Interviewer: The target is translation initiation factor IF-1 from Myxococcota, or possibly one domain of it. Its sequence is: MARRSPRGRKKKFERNFEQEDKRDDHIKLNGVVSQVYAGGQFEVTTESGAAVRAQLCGRMRKFRIRVILGDRVTVALSPYDLTHGMIVFRDK

The starting design is a 79-residue minibinder: SELERESASYALIMRQAVGQAKSERELRRAKRLVTRAVRAFAERNRKQARLIRRLERENMELLDRLIAERIAEVEAANQ

Here is the predicted structure of the unmutated complex.
């Protein structure tokens, strides 16, 4: 916290190209979009049959990637609640 | 119940996360991450249970006070 480079403002900018990779703390599972909700929310049914509530990750939203019912996706699960996560990849 | 449903979802997720590991390294990572998530789930529920018990105690104390007040009112009216 103390001796950080004042420029760089900071860790966010210096870690810009690593943002998507910092999901090392997230379990990633394959699944299929089984429901689409308002507000950019989705239900993904994993290959094992679990339902996960998810929204698109920031990169996919920034590039306006669309996800629709039936798409095969990868979800990165919250490390604190495995039934919630982010869609990080669309395979369809 | 809601808790049982969430627990069943965790079991399915754990089966998939462990089953997709293709190396000892991946299996150790899956175990570490799943363990962290299971403990977070348990801690969240313990915090909620403590809150519920506190609210229950407060409500029962209020009920006792309200009943005592009403008894006194009824007795005064009936002399």
């Amino acid at each position: 916290m103390a001796r950080r480079s004042p420029r760089g403002r900071k860790k966010k900018f210096e870690r810009n190209f690593e943002q998507e990779d910092k999901r090392d703390d997230h379990i990633k599972l394959n699944g299929v979009v089984s429901q689409v909700y308002a507000g950019g929310q989705f239900e993904v049914t994993t290959e094992s049959g679990a339902a996960v509530r998810a929204q698109l990750c920031g990169r996919m939203r920034k590039f306006r990637i669309r996800v629709i019912l039936g798409d095969r996706v990868t979800v990165a699960l919250s490390p604190y609640d495995l039934t919630h996560g982010m869609i990080v990849f669309r395979d369809k | 119940s809601e808790l049982e449903r969430e627990s069943a979802s965790y079991a399915l997720i754990m089966r998939q996360a462990v089953g997709q590991a293709k190396s000892e390294r991946e299996l150790r990572r899956a175990k570490r991450l799943v363990t962290r998530a299971v403990r977070a789930f348990a801690e969240r529920n313990r915090k909620q249970a403590r809150l519920i018990r506190r609210l229950e105690r407060e409500n029962m104390e209020l009920l006792d006070r309200l009943i005592a007040e009403r008894i006194a009112e009824v007795e005064a009216a009936n002399q």

How does it sit?

Designer: Every structure and outcome here is computed, not measured. The binder presents two helices. On helix 1, Tyr10, Leu12 and Ile13 cover a patch that includes the target's Leu29, Ala50 and Leu82, while Gln16 and Gln20 supply hydrogen bonds. Helix 2 runs past the target's Asp24 to Ile27 and reaches its Tyr80 and Leu82.

Interviewer: What happens with Q16V/R29E/A40Q?

Designer: Predicted affinity decreases sharply. In the parent, the best design so far, Gln16 hydrogen-bonds to the target around Thr46 and Ser48, Arg29 bonds to its Asp24 and His26 backbone, and Ala40 rests against its Tyr80. The variant has no reliable pose, so its contacts are unknown and no single replacement can be blamed.

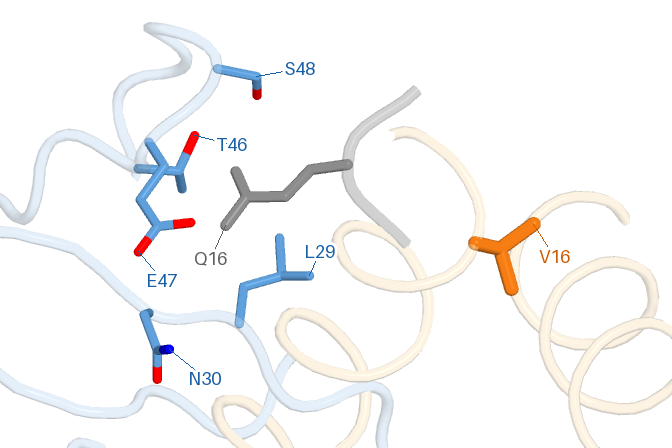
Q16V laid onto the parent's pose near target Leu29, Thr46 and Ser48, with the old side chain gray, the new one orange and the target blue. These views use one predicted model apiece and draw its polar contacts as dashes; the text counts only contacts that most of the models share.

Interviewer: And R36Y, on helix 2?

Designer: Predicted affinity is essentially unchanged. Arg36 forms a salt bridge with the target's Asp25, whereas tyrosine lies against its Pro79 and Tyr80. Either the bridge matters little or the ring's packing makes up for it. The parent stays.

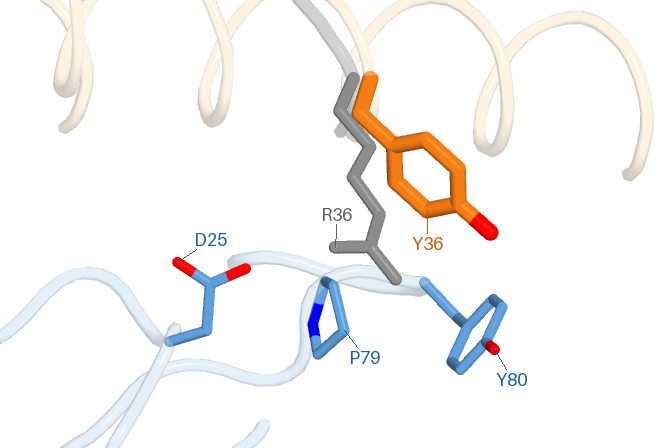
R36Y with target Asp25, Pro79 and Tyr80.

Interviewer: What does Q20R do?

Designer: It decreases predicted affinity. Gln20 hydrogen-bonds to the backbone of the target's Lys28, and with arginine the binder cannot be placed with confidence. A longer, positive side chain may fit poorly beside that lysine.

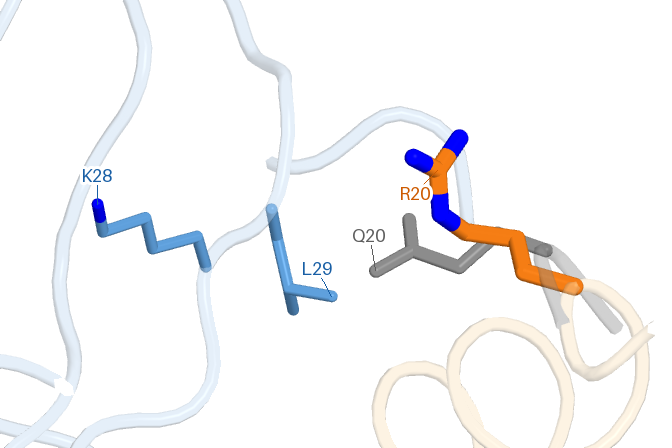
Q20R laid onto the parent's pose, with target Lys28 and Leu29.

Interviewer: How about Q16V alone?

Designer: Predicted affinity decreases, and the pose is uncertain. Gln16 touches the target's Leu29 and bonds to the backbone of Asn30, Glu47 and Ser48, plus the side chains of Thr46 and Ser48. Valine is short and has no polar group, so it presumably cannot maintain that network.

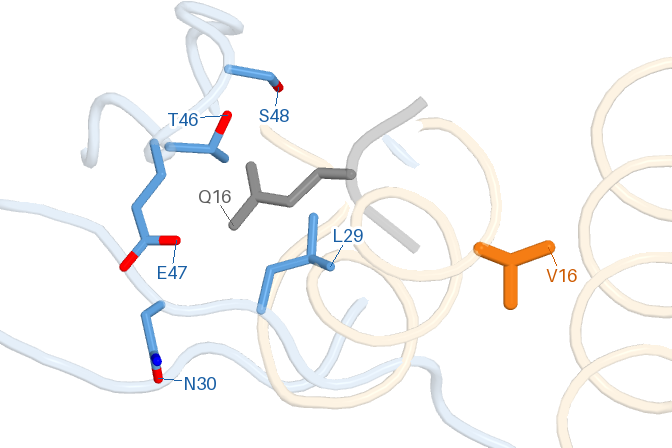
Q16V laid onto the parent's pose, with target Asn30, Thr46, Glu47 and Ser48.

Interviewer: What about L12I, on the same helix?

Designer: There is a decrease in predicted affinity. Leu12 lies over the target's Ser48, Gly49 and Ala50, and its backbone bonds to Ser48. The isoleucine design has no trustworthy pose. Branching next to the backbone may hinder so close an approach.

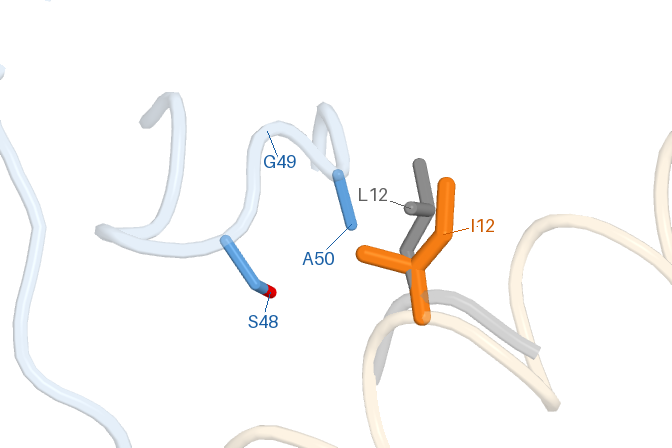
L12I with target Ser48, Gly49 and Ala50.

Interviewer: And Q16M?

Designer: Predicted affinity decreases, with no dependable placement. Methionine has roughly glutamine's reach but lacks its amide. Together with valine, this suggests that the target's pocket around Thr46 and Ser48 needs hydrogen bonding as well as filling.

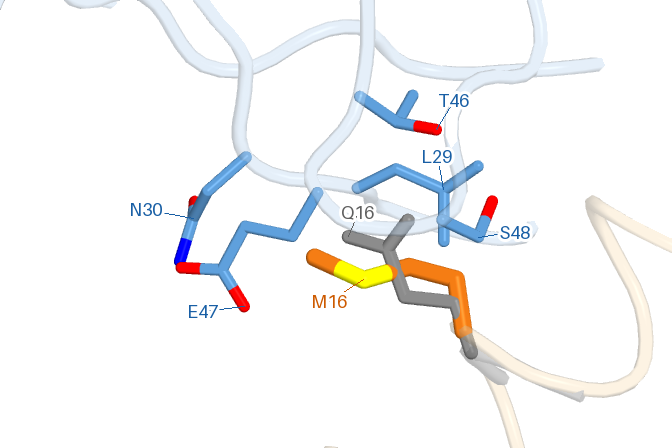
Q16M laid onto the parent's pose, with target Leu29, Thr46 and Ser48.

Interviewer: How does E6L/R36K/A37G fare?

Designer: Predicted affinity holds about level. Leu6 removes a negative charge near the target's Asp81 and only grazes its Thr83. Lys36 trades the bridge to Asp25 for contact with the target's Pro79 and Tyr80, hydrogen-bonding to the latter. Gly37 gives up alanine's contact with target Leu82 and bonds backbone to backbone with Pro79. Gains and losses may cancel, and the parent stays.

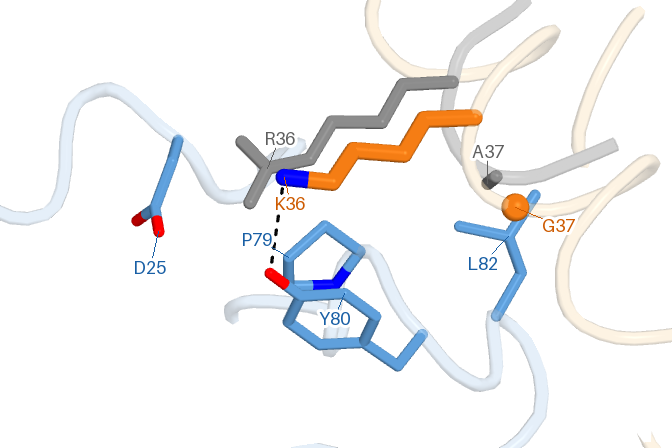
R36K/A37G with target Asp25, Pro79, Tyr80 and Leu82.

Interviewer: And R36L/A37M?

Designer: Predicted affinity scarcely moves. Leu36 meets the target's Pro79 in place of Asp25, and Met37 extends alanine's Leu82 contact to Ile27 and Pro79. Other contacts shift too: the binder's Ile13 reaches target Ile27, but its Tyr10 loses the bond to Leu82. The added hydrophobic contact brings no net benefit, so neither replacement is kept.

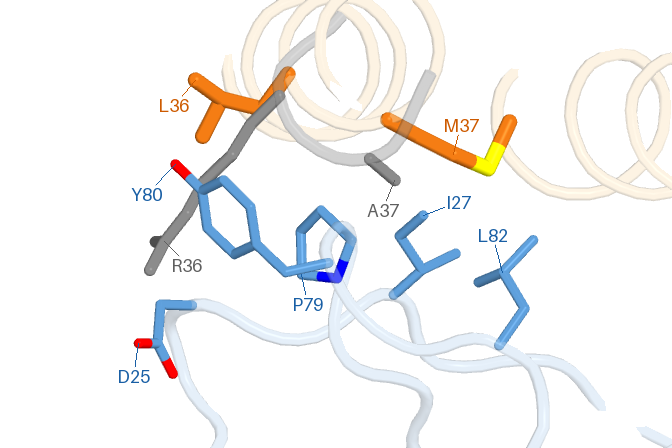
R36L/A37M with target Ile27, Pro79 and Leu82.

Interviewer: What comes of M14I, in helix 1?

Designer: Predicted affinity increases, making this the new parent. Neither residue contacts the target consistently, and the binder's Arg36 even loses its salt bridge, so the contacts don't explain the gain. Isoleucine may suit the binder's own packing.

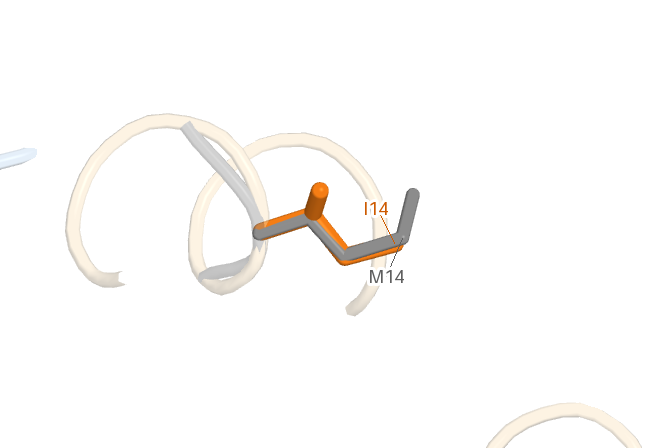
M14I, with no target residue near enough to draw.

Interviewer: Now L33N, on helix 2?

Designer: That decreases predicted affinity. Leu33 sits against the target's Asp25 and Ile27. Asparagine keeps those contacts and adds a bond to the Asp24 backbone, but the binder's Arg29 loses its bonds to Asp24 and His26. The new bond may come at arginine's expense, and an amide is probably a poorer neighbor for Ile27.

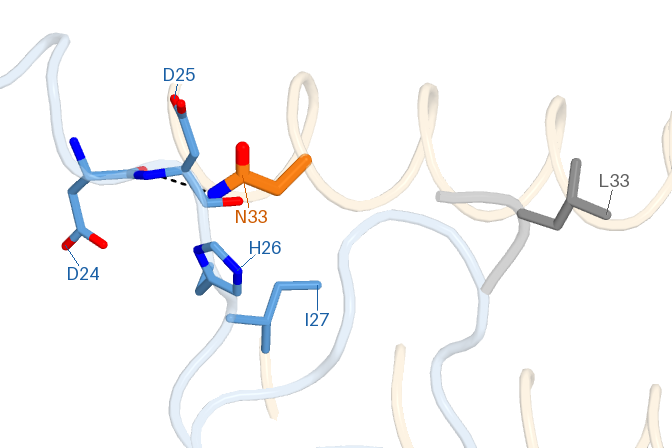
L33N with target Asp24, Asp25, His26 and Ile27, the old binder laid onto the new pose.

Interviewer: What about L12V?

Designer: Predicted affinity decreases, and no convincing pose emerges to replace leucine's fit over the target's Ser48 to Ala50. Valine branches next to the backbone just as isoleucine does, which suggests that shape matters here beyond being hydrophobic.

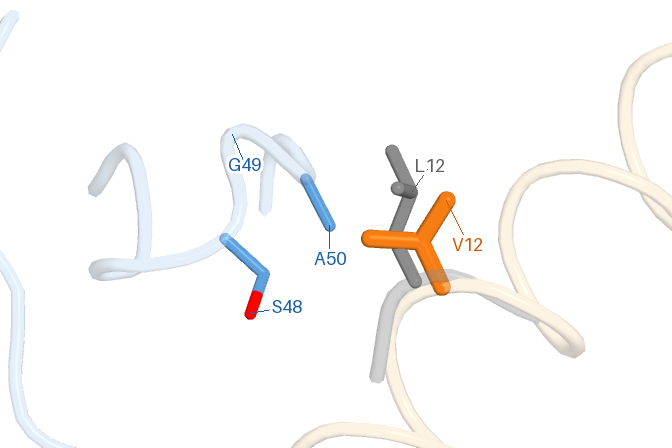
L12V with target Ser48, Gly49 and Ala50.

Interviewer: What does K47G/M60L bring?

Designer: A large increase in predicted affinity, and it becomes the parent. The binder's position 47 is in a loop and 60 is in helix 3, and neither has a lasting target contact before or after. Glycine might ease the turn and leucine might firm up the fold, but their effects cannot be separated.

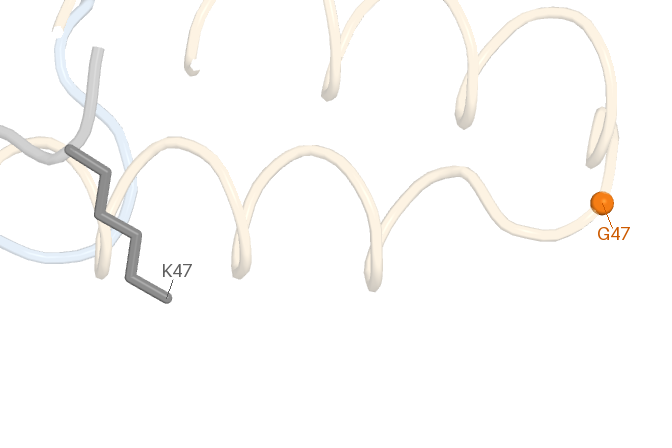
K47G, with the old binder laid onto the new pose and no target residue near enough to draw.

Interviewer: And E26Q/F41M/R50K?

Designer: Predicted affinity decreases steeply. None of the original residues, in helices 2 and 3, steadily touches the target, and of the new ones only Met41 brushes its Tyr80. Contacts offer little explanation. Losing the phenylalanine ring could loosen the binder's fold, though no design isolates that.

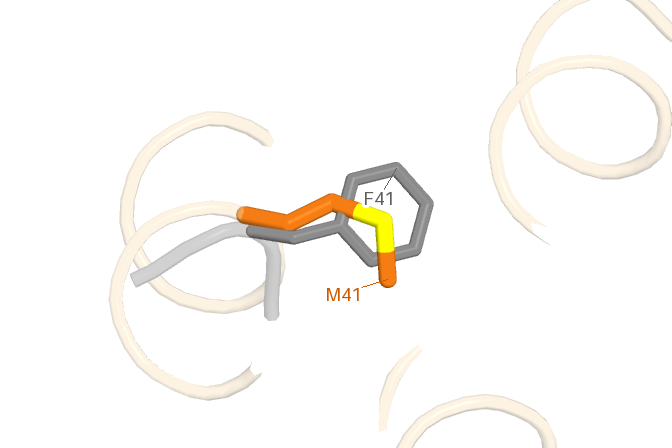
F41M, with no target residue near enough to draw.

Interviewer: How does V34L/R50K turn out?

Designer: Predicted affinity decreases. Val34 skims the target's Ile27, while leucine presses against both Ile27 and Leu82. Position 50 stays off the interface. The extra bulk may disturb how helix 2 sits, but either replacement could be responsible.

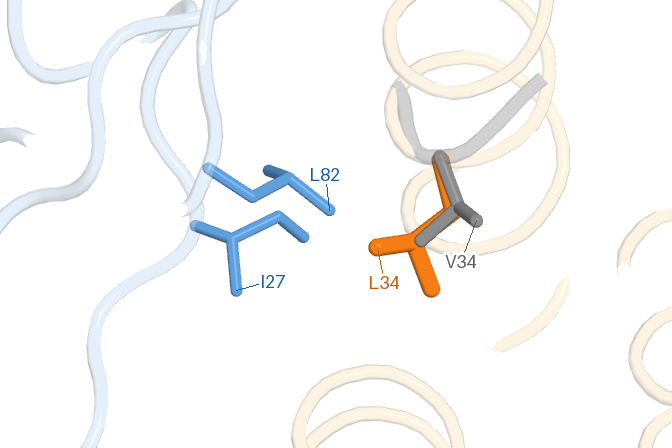
V34L with target Ile27 and Leu82.

Interviewer: And E24L/R50K/R54K?

Designer: Here predicted affinity increases, and all three carry forward. Position 24 in helix 2 and positions 50 and 54 in helix 3 make no regular target contact in either form, so the cause is unclear. Lys50 is at least compatible with a gain, which hints that its companions account for the earlier decreases.

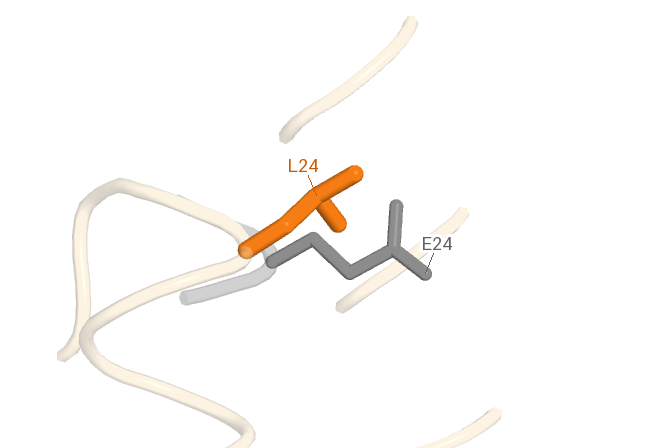
E24L, with no target residue near enough to draw.

Interviewer: What is the result of Q20D/V34L?

Designer: Predicted affinity decreases greatly. Asp20 loses glutamine's bond to the target's Lys28 backbone and puts a negative charge near its Glu47. Leu34 again meets Ile27 and Leu82, and the binder's Arg36 and Ala37 gain contacts around target Pro79, evidently without compensating. Charge repulsion is plausible, but Leu34 may contribute.

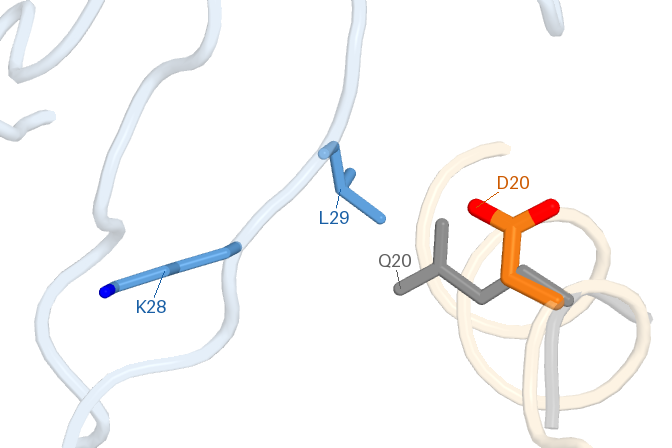
Q20D with target Lys28 and Leu29.

Interviewer: What about A49P?

Designer: Predicted affinity increases, so it is kept. Neither alanine nor proline engages the target steadily. The position is near the start of helix 3, where proline's rigid ring is often tolerated and might steady the backbone.

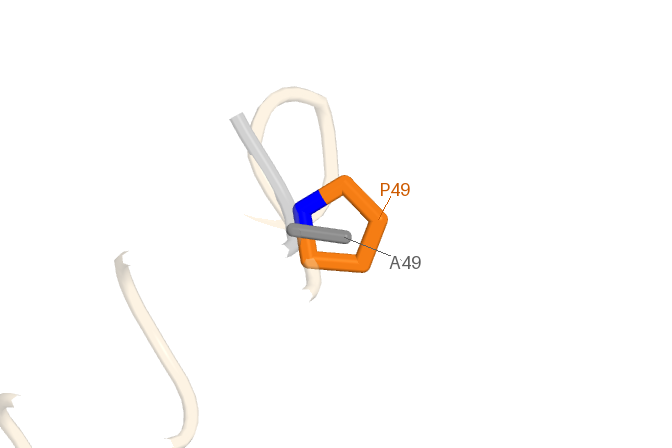
A49P, with no target residue near enough to draw.

Interviewer: Which design is best overall?

Designer: The one carrying M14I/E24L/K47G/A49P/R50K/R54K/M60L: SELERESASYALIIRQAVGQAKSLRELRRAKRLVTRAVRAFAERNRGQPKLIRKLERENLELLDRLIAERIAEVEAANQ

Its predicted affinity is far above the start's, and its modelled interface is confident, although none of these replacements makes a steady target contact. The original interface largely persists. The binder's Arg29 now also bonds to the target's Arg23 backbone, and its Arg44 bonds to the Tyr80 backbone and touches Asp81.

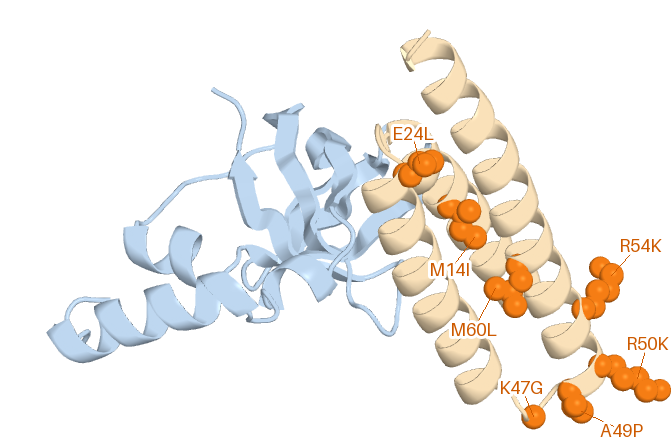
The final complex, with the target pale blue, the binder pale orange and side chains that differ from the start as orange spheres.

Interviewer: So what does this target want from a binder?

Designer: The predictions favor keeping the binder's Gln16 for its hydrogen bonds, Gln20 for the target's Lys28 backbone, Leu12 over Ser48 to Ala50, and Leu33 against Ile27. The binder's Tyr10 and Ile13 provide hydrophobic cover and its Arg29 grips the backbone around Asp24, though these are never varied alone. Positions 36 and 37 accept varied side chains.

The predictions disfavor valine or methionine at 16, isoleucine or valine at 12, arginine at 20 and asparagine at 33, and less certainly aspartate at 20 and leucine at 34. They favor preserving this binding face and refining the binder around it.